User: The target is Segregation and condensation protein B, from Bacillota.

Target sequence: MTLNEAERIIEGLIFASSKPISSAEIGEIVELEKEAVQVIIEKLMKEKYNERSGLMIRFVAGGYQLVTRPEISPWIDRLGRPVIQAPLSTASMETLAIIAYEQPITKSEIEKIRGVRSDSALNTLIDRELVTDVGRKDGPGRPLLYGTTDVFLEQFGLDSLNSLPDKKLFEDEKNKS

Starting minibinder: MSREERIRELRRELRRLRDELIDYMRRYPNKGEAFMALGFAAAVLGSENIDALEAGIRYLREAIELYREWIRRHR

Co-folded model of the target and the binder:
Amino acid sequence: MTLNEAERIIEGLIFASSKPISSAEIGEIVELEKEAVQVIIEKLMKEKYNERSGLMIRFVAGGYQLVTRPEISPWIDRLGRPVIQAPLSTASMETLAIIAYEQPITKSEIEKIRGVRSDSALNTLIDRELVTDVGRKDGPGRPLLYGTTDVFLEQFGLDSLNSLPDKKLFEDEKNKS
Amino acid sequence: MSREERIRELRRELRRLRDELIDYMRRYPNKGEAFMALGFAAAVLGSENIDALEAGIRYLREAIELYREWIRRHR
Repeated sequence: MTLNEAERIIEGLIFASSKPISSAEIGEIVELEKEAVQVIIEKLMKEKYNERSGLMIRFVAGGYQLVTRPEISPWIDRLGRPVIQAPLSTASMETLAIIAYEQPITKSEIEKIRGVRSDSALNTLIDRELVTDVGRKDGPGRPLLYGTTDVFLEQFGLDSLNSLPDKKLFEDEKNKS
Repeated sequence: MSREERIRELRRELRRLRDELIDYMRRYPNKGEAFMALGFAAAVLGSENIDALEAGIRYLREAIELYREWIRRHR
């Protein structure tokens, strides 16, 4: 496999993946070291998916994904992105909001914030592909970490990511909960 | 009012605003500010820090007003 072939294939893998794909996962598929994959992706980000593109590659939850750039969100909104699915329950909506705000986060951390069990809400969000596991937390039990998905990004668009300098709005000198 | 009574009052108002905001979010999706306000409110609901609870209330109110303003413009 030549370098140009690897670059094309890696670009295609990031595009085709429905969720962020890690350099390790890509490396297994294309038979390259993950560090070589990272260099190739950085080249793609610098040379192709830069401010002159309508797309960008983001690193999130241990993986790479292609998304539209925040600067074009006003035009993306004009596509009239449909309300896709049946309404989420209150519990599921709360759980989704916590994950969106606190990701990457474990189930037990979600439950501490909510004060109740979250199995049913979390399963609903996973079934709707709004949330997925994005890694494991170091420590006893190595629990799964959850984060939002491409489906979540599509449903809420780049407006969610654009308009949310969220950590700054919540820094009353507190500890970045 | 005691500190504990104040905290209970703020939590009650947070829950009320949370439920109102969720109602808007089920009808008028695609509001990133609303999701962040909801996430912050959920994160501070169990706190005993009065300033954090009050911030959650302000953020929820601001998100609700964004929906109300959007609705006014689209009638």

Model: All structures and effects here come from comparing computed predictions, not from measurements.

User: What do R26Q and A43S do together?

Model: Binder Arg26 lies against target Pro87 and hydrogen-bonds to the Leu88 backbone, while binder Ala43 grazes target Tyr101, Glu102 and Ile113. Predicted affinity rises sharply, and this candidate becomes the template. In a shifted pose, Gln26 keeps the hydrogen bond and Ser43 settles against Tyr101. The fit may be closer, but neither mutation can be credited alone.

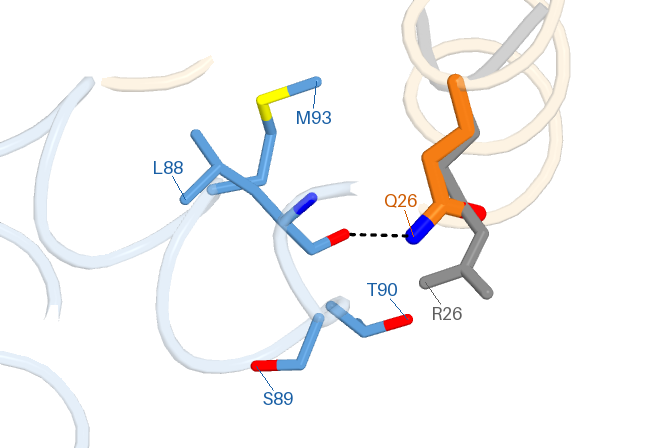
R26Q near target Leu88, Thr90 and Met93, with the old side chain gray, the new one orange and target residues blue. Each close-up shows one of several predicted models, with close polar atoms joined by dashes; the text follows the consensus of the predictions, so the two can differ.

User: What about F40M?

Model: Binder Phe40 rests against target Tyr101 and Phe170. The candidate ranks worse. The pose moves, Met40 touches target Phe170 and Glu173, and binder Met36 loses target Leu164. A flexible chain probably fits these aromatic neighbors less well than a ring does.

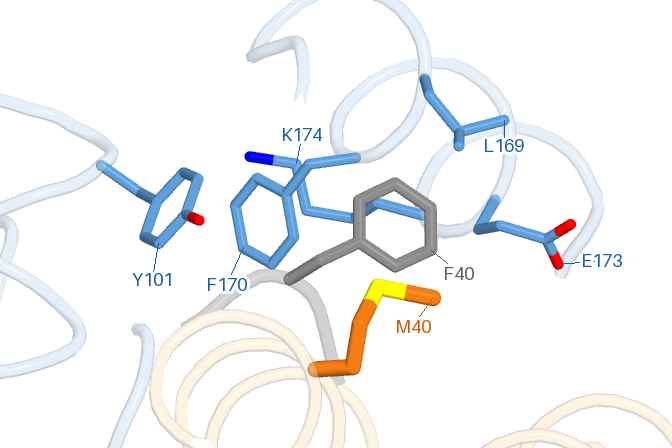
F40M beside target Tyr101, Phe170 and Glu173.

User: And N30V?

Model: Asn30, in a binder loop, touches target Phe156. Predicted affinity hardly changes, so the template stays. Valine meets the same ring, suggesting that this contact does not need an amide.

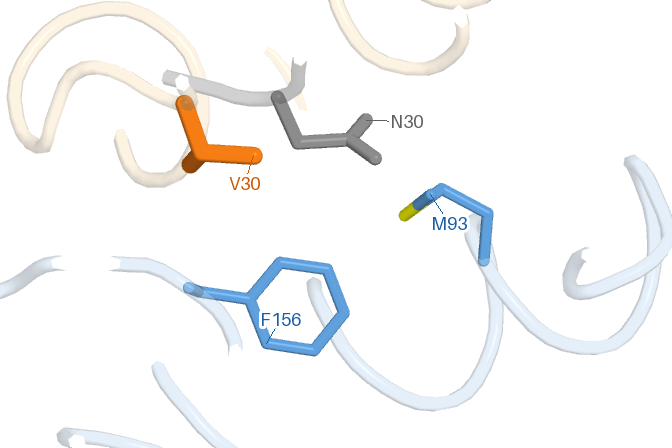
N30V with target Met93 and Phe156.

User: How does Q26W fare?

Model: Gln26, in the binder's first helix, hydrogen-bonds to the backbone of target Leu88. The mutation is expected to hurt. Tryptophan spreads over target Pro87, Leu88, Met93 and Gln155, but the added contact apparently cannot replace the bond that both glutamine and arginine make.

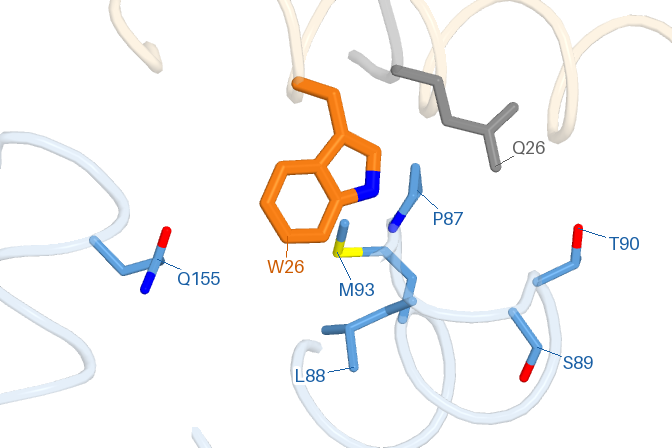
Q26W among target Pro87, Leu88, Met93 and Gln155.

User: What happens with L38K?

Model: Leu38, in the binder's second helix, sits against target Met93 and Ala97. Predicted affinity falls steeply. No reliable pose emerges, so new contacts are unknown, but burying a charge on this nonpolar patch is likely to be costly.

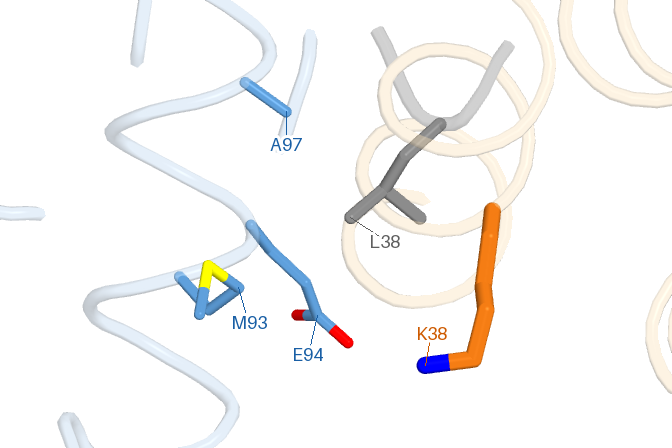
L38K near target Met93, Glu94 and Ala97.

User: And F35N combined with L38K?

Model: Binder Phe35 contacts target Met93, Leu96, Ala97, Phe152 and Phe156, sharing Met93 and Ala97 with binder Leu38. This candidate ranks far worse than the template and cannot be placed with confidence. Both mutations make a greasy surface polar, but L38K is so damaging alone that the effect of F35N cannot be separated.

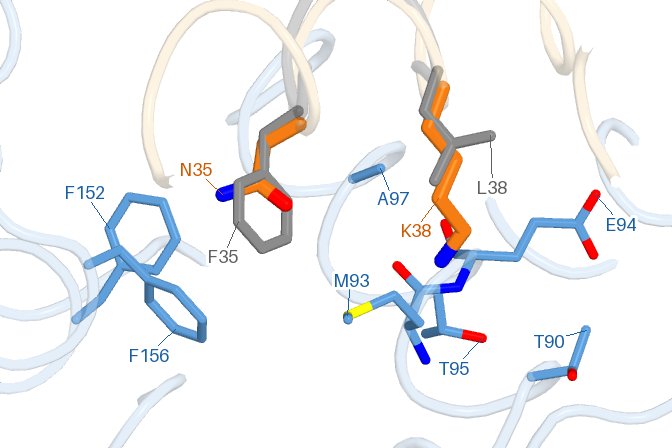
F35N and L38K overlaid on the template's pose, near target Met93, Ala97, Phe152 and Phe156.

User: What does F35I do?

Model: It replaces the same binder ring, on the hydrophobic patch around target Leu96 and Phe152. The modelled interaction gets much stronger, making this the new template. Ile35 keeps the ring's partners except Met93. Binder Asn30 and Gly32 gain hydrogen bonds to the backbones of target Gln155 and Phe156, respectively, and binder Met36 reaches target Ala100. A smaller hydrophobic side chain may let the helix seat more closely.

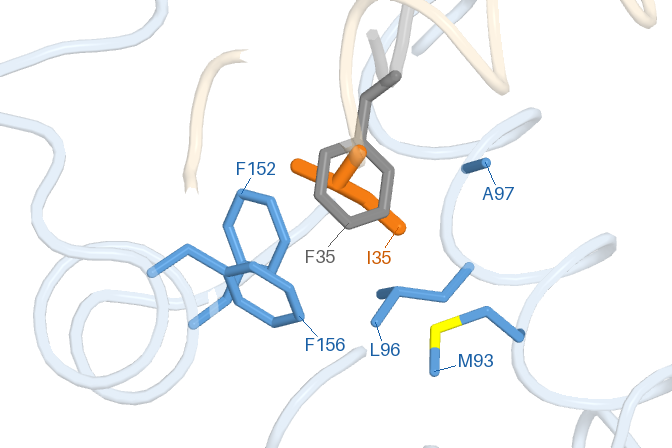
F35I among target Met93, Leu96, Ala97, Phe152 and Phe156.

User: How about F40E?

Model: Binder Phe40 now touches target Tyr101, Leu164, Lys167 and Phe170. The predicted effect is negative. Glutamate retains only Tyr101, binder Ser43 and Val44 lose Lys167, and binder Asn49 loses its hydrogen bond to Phe170. Despite the nearby lysine, the site seems to prefer a broad nonpolar ring to a negative charge.

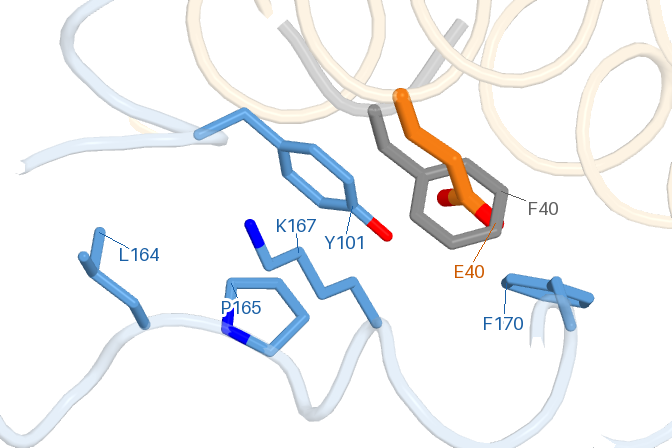
F40E with target Tyr101, Leu164, Lys167 and Phe170.

User: What comes of N30G?

Model: In this template, binder Asn30 hydrogen-bonds to the backbone of target Gln155 and leans on Phe156. The candidate ranks about level and is not kept. Glycine only brushes those residues, while binder Ile22 picks up target Met93. The asparagine's contacts appear dispensable.

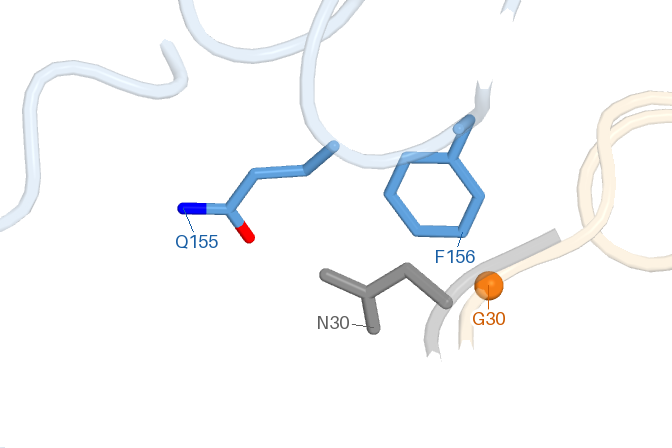
N30G beside target Gln155 and Phe156.

User: And N30L?

Model: The starting point is again binder Asn30 against target Gln155 and Phe156. The predicted effect is neutral. Leucine touches both in a shifted pose. Binder Gly32 loses its backbone hydrogen bond, while other contacts form, including binder Met36 with target Pro165, so gains and losses may cancel.

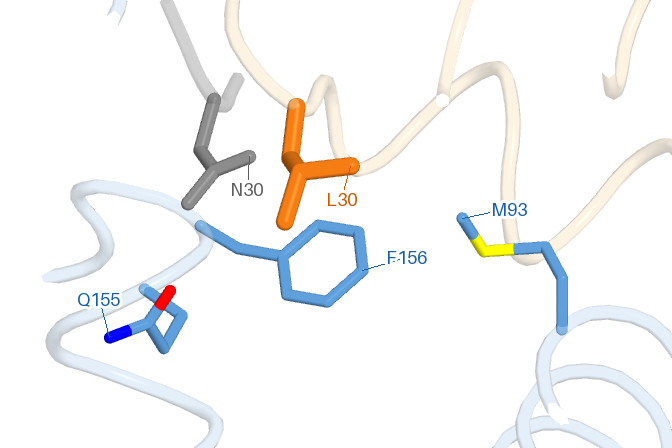
N30L near target Met93, Gln155 and Phe156.

User: What is the effect of D51S?

Model: Asp51, in the binder's third helix, lies against target Phe170. The modelled interaction is about as strong as before, and the template is unchanged. Serine preserves the contact, which probably owes little to charge.

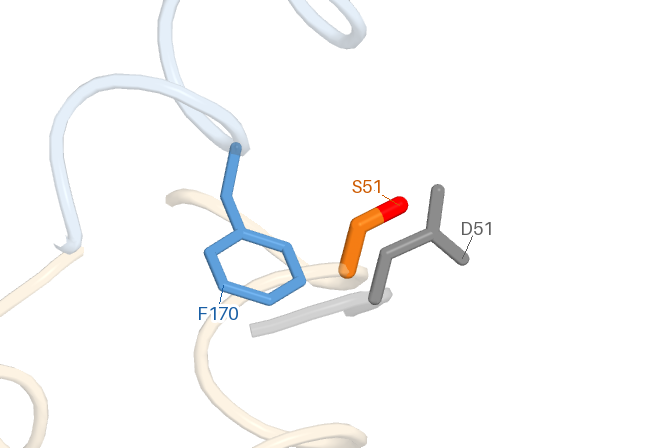
D51S next to target Phe170.

User: How does N49I compare?

Model: Binder loop residue Asn49 touches target Phe170 and hydrogen-bonds to its backbone. Predicted affinity holds roughly steady, so asparagine stays. Isoleucine gives up the bond but contacts target Phe170 and Glu171, perhaps an even trade.

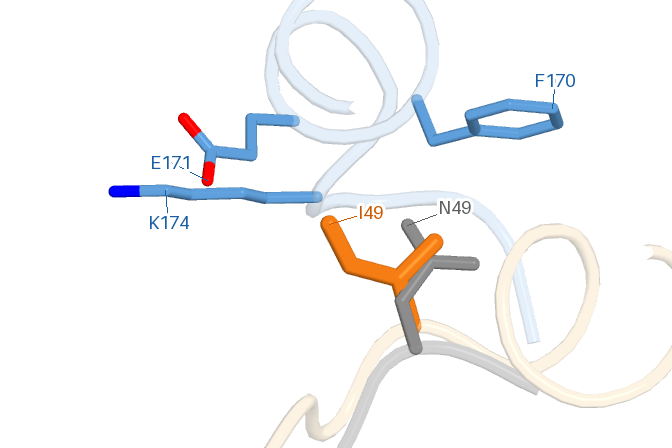
N49I with target Phe170, Glu171 and Lys174.

User: What about M25V together with I35Y?

Model: Binder Met25 meets target Met93, and binder Ile35 nestles against target Leu96, Ala97, Phe152 and Phe156. The pair is expected to hurt badly. Val25 still reaches Met93, while Tyr35 exchanges Phe152 for Met93. Binder Gln26 and Asn30 lose their hydrogen bonds, and binder Leu38 leaves Ala97. Tyrosine's bulk and hydroxyl may disturb the seating, though a cost from M25V cannot be excluded.

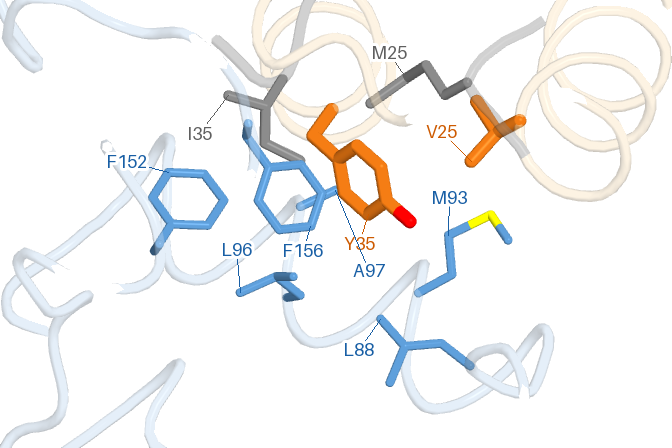
M25V and I35Y near target Met93, Leu96, Ala97, Phe152 and Phe156.

User: And I22Q?

Model: Ile22, in the binder's first helix, contacts target Thr90 and Glu94. The ranking scarcely moves, and the mutation is not carried forward. Glutamine keeps only Thr90, and binder Ser43 loses target Lys167. With polar neighbors, position 22 plausibly accepts either kind of side chain.

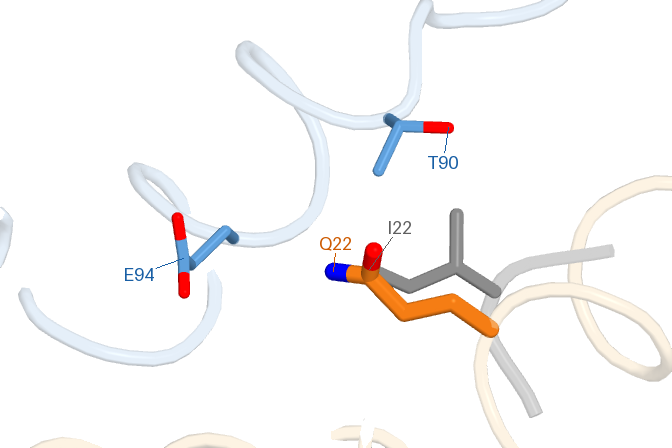
I22Q beside target Thr90 and Glu94.

User: What does M36V do?

Model: Binder Met36 extends to target Ala100 and Tyr101. The modelled interaction gets weaker. Valine touches target Leu164 and Pro165 instead, and binder Tyr59 loses Leu164. The short, branched side chain probably lacks the reach to fill methionine's place.

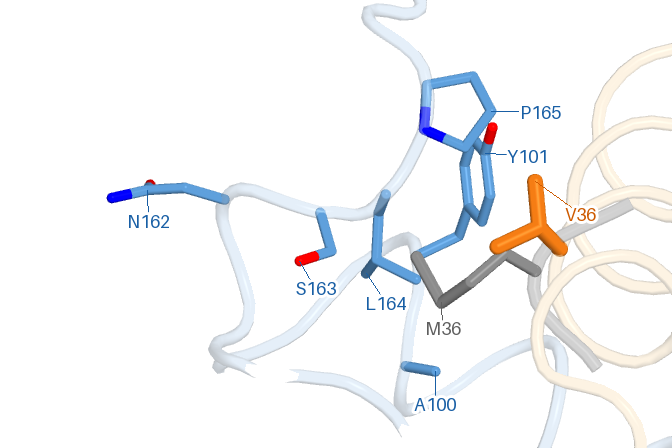
M36V among target Ala100, Tyr101, Leu164 and Pro165.

User: How does I35G fare?

Model: Binder Ile35 occupies the patch formed by target Leu96, Ala97, Phe152 and Phe156. Predicted affinity falls a long way, and there is no trustworthy pose to inspect. Glycine would leave that space empty and may also loosen the binder's helix.

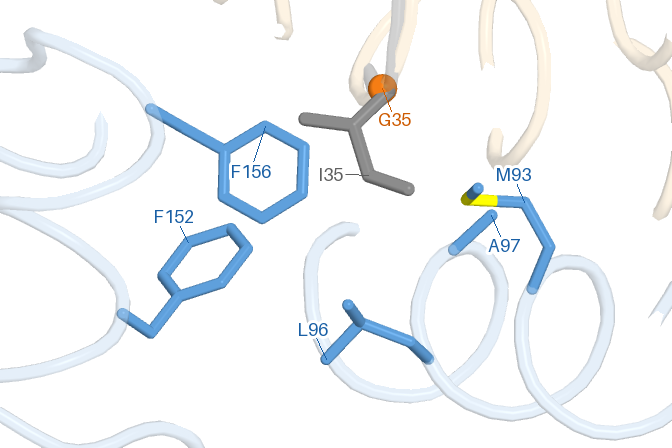
I35G overlaid on the template's pose, near target Leu96, Ala97, Phe152 and Phe156.

User: What about A42L?

Model: Ala42, in the binder's second helix, touches target Ile98. This candidate ranks better and becomes the template. Leucine keeps Ile98 and also reaches target Glu94, probably filling space that alanine leaves open while still suiting a helix.

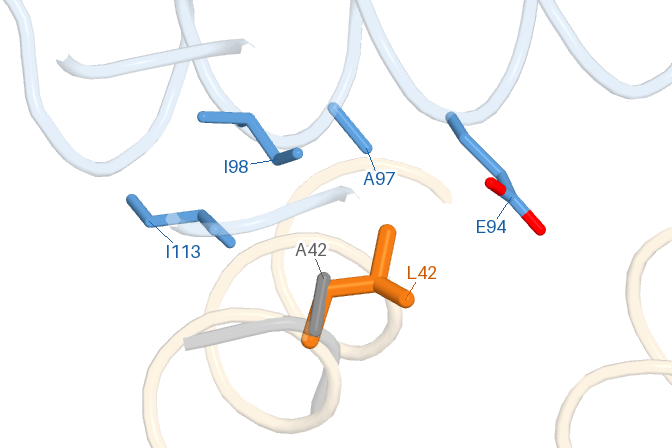
A42L with target Glu94, Ala97, Ile98 and Ile113.

User: Which candidate is best overall, and what does this target want from a binder?

Model: The best carries R26Q, F35I, A42L and A43S. It ranks far better than the start, and its interface is predicted with confidence.

Its sequence: MSREERIRELRRELRRLRDELIDYMQRYPNKGEAIMALGFALSVLGSENIDALEAGIRYLREAIELYREWIRRHR

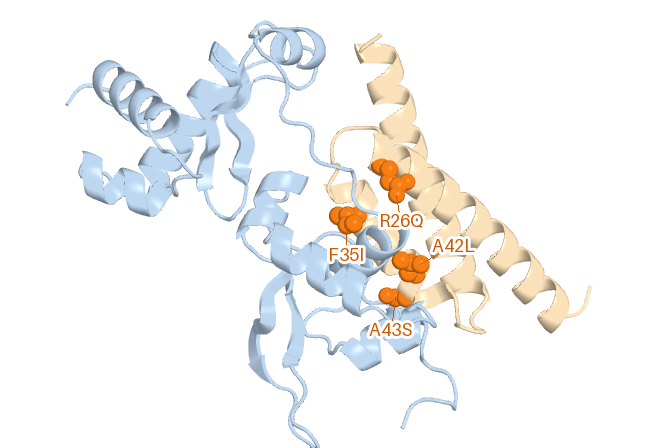
The whole final complex, with the target pale blue, the binder pale orange and side chains that differ from the start as orange spheres.

The predictions favor a well-fitted hydrophobic face on the binder's second helix. Position 35 does best with isoleucine against target Leu96, Ala97, Phe152 and Phe156, where both bulkier phenylalanine and tiny glycine rank far worse. Along that helix, they favor Leu38 on target Met93 and Ala97, a long Met36 reaching target Ala100 and Tyr101, an aromatic Phe40 against target Tyr101 and Phe170, and leucine over alanine at 42, beside target Ile98.

Around that core, they prefer glutamine to tryptophan at binder position 26, probably for its hydrogen bond to the target's Leu88 backbone. In the final model, binder Ser43 hydrogen-bonds to target Glu102 and binder Arg18 forms a salt bridge with target Glu94, though no candidate isolates either contribution. Binder positions 22, 30, 49 and 51 tolerate the mutations tried.

The predictions argue against putting lysine at binder position 38, replacing the ring at 40, shortening 36 to valine or emptying 35. They also caution against judging a mutation by its contacts alone, since a side chain that touches more of the target can still rank worse.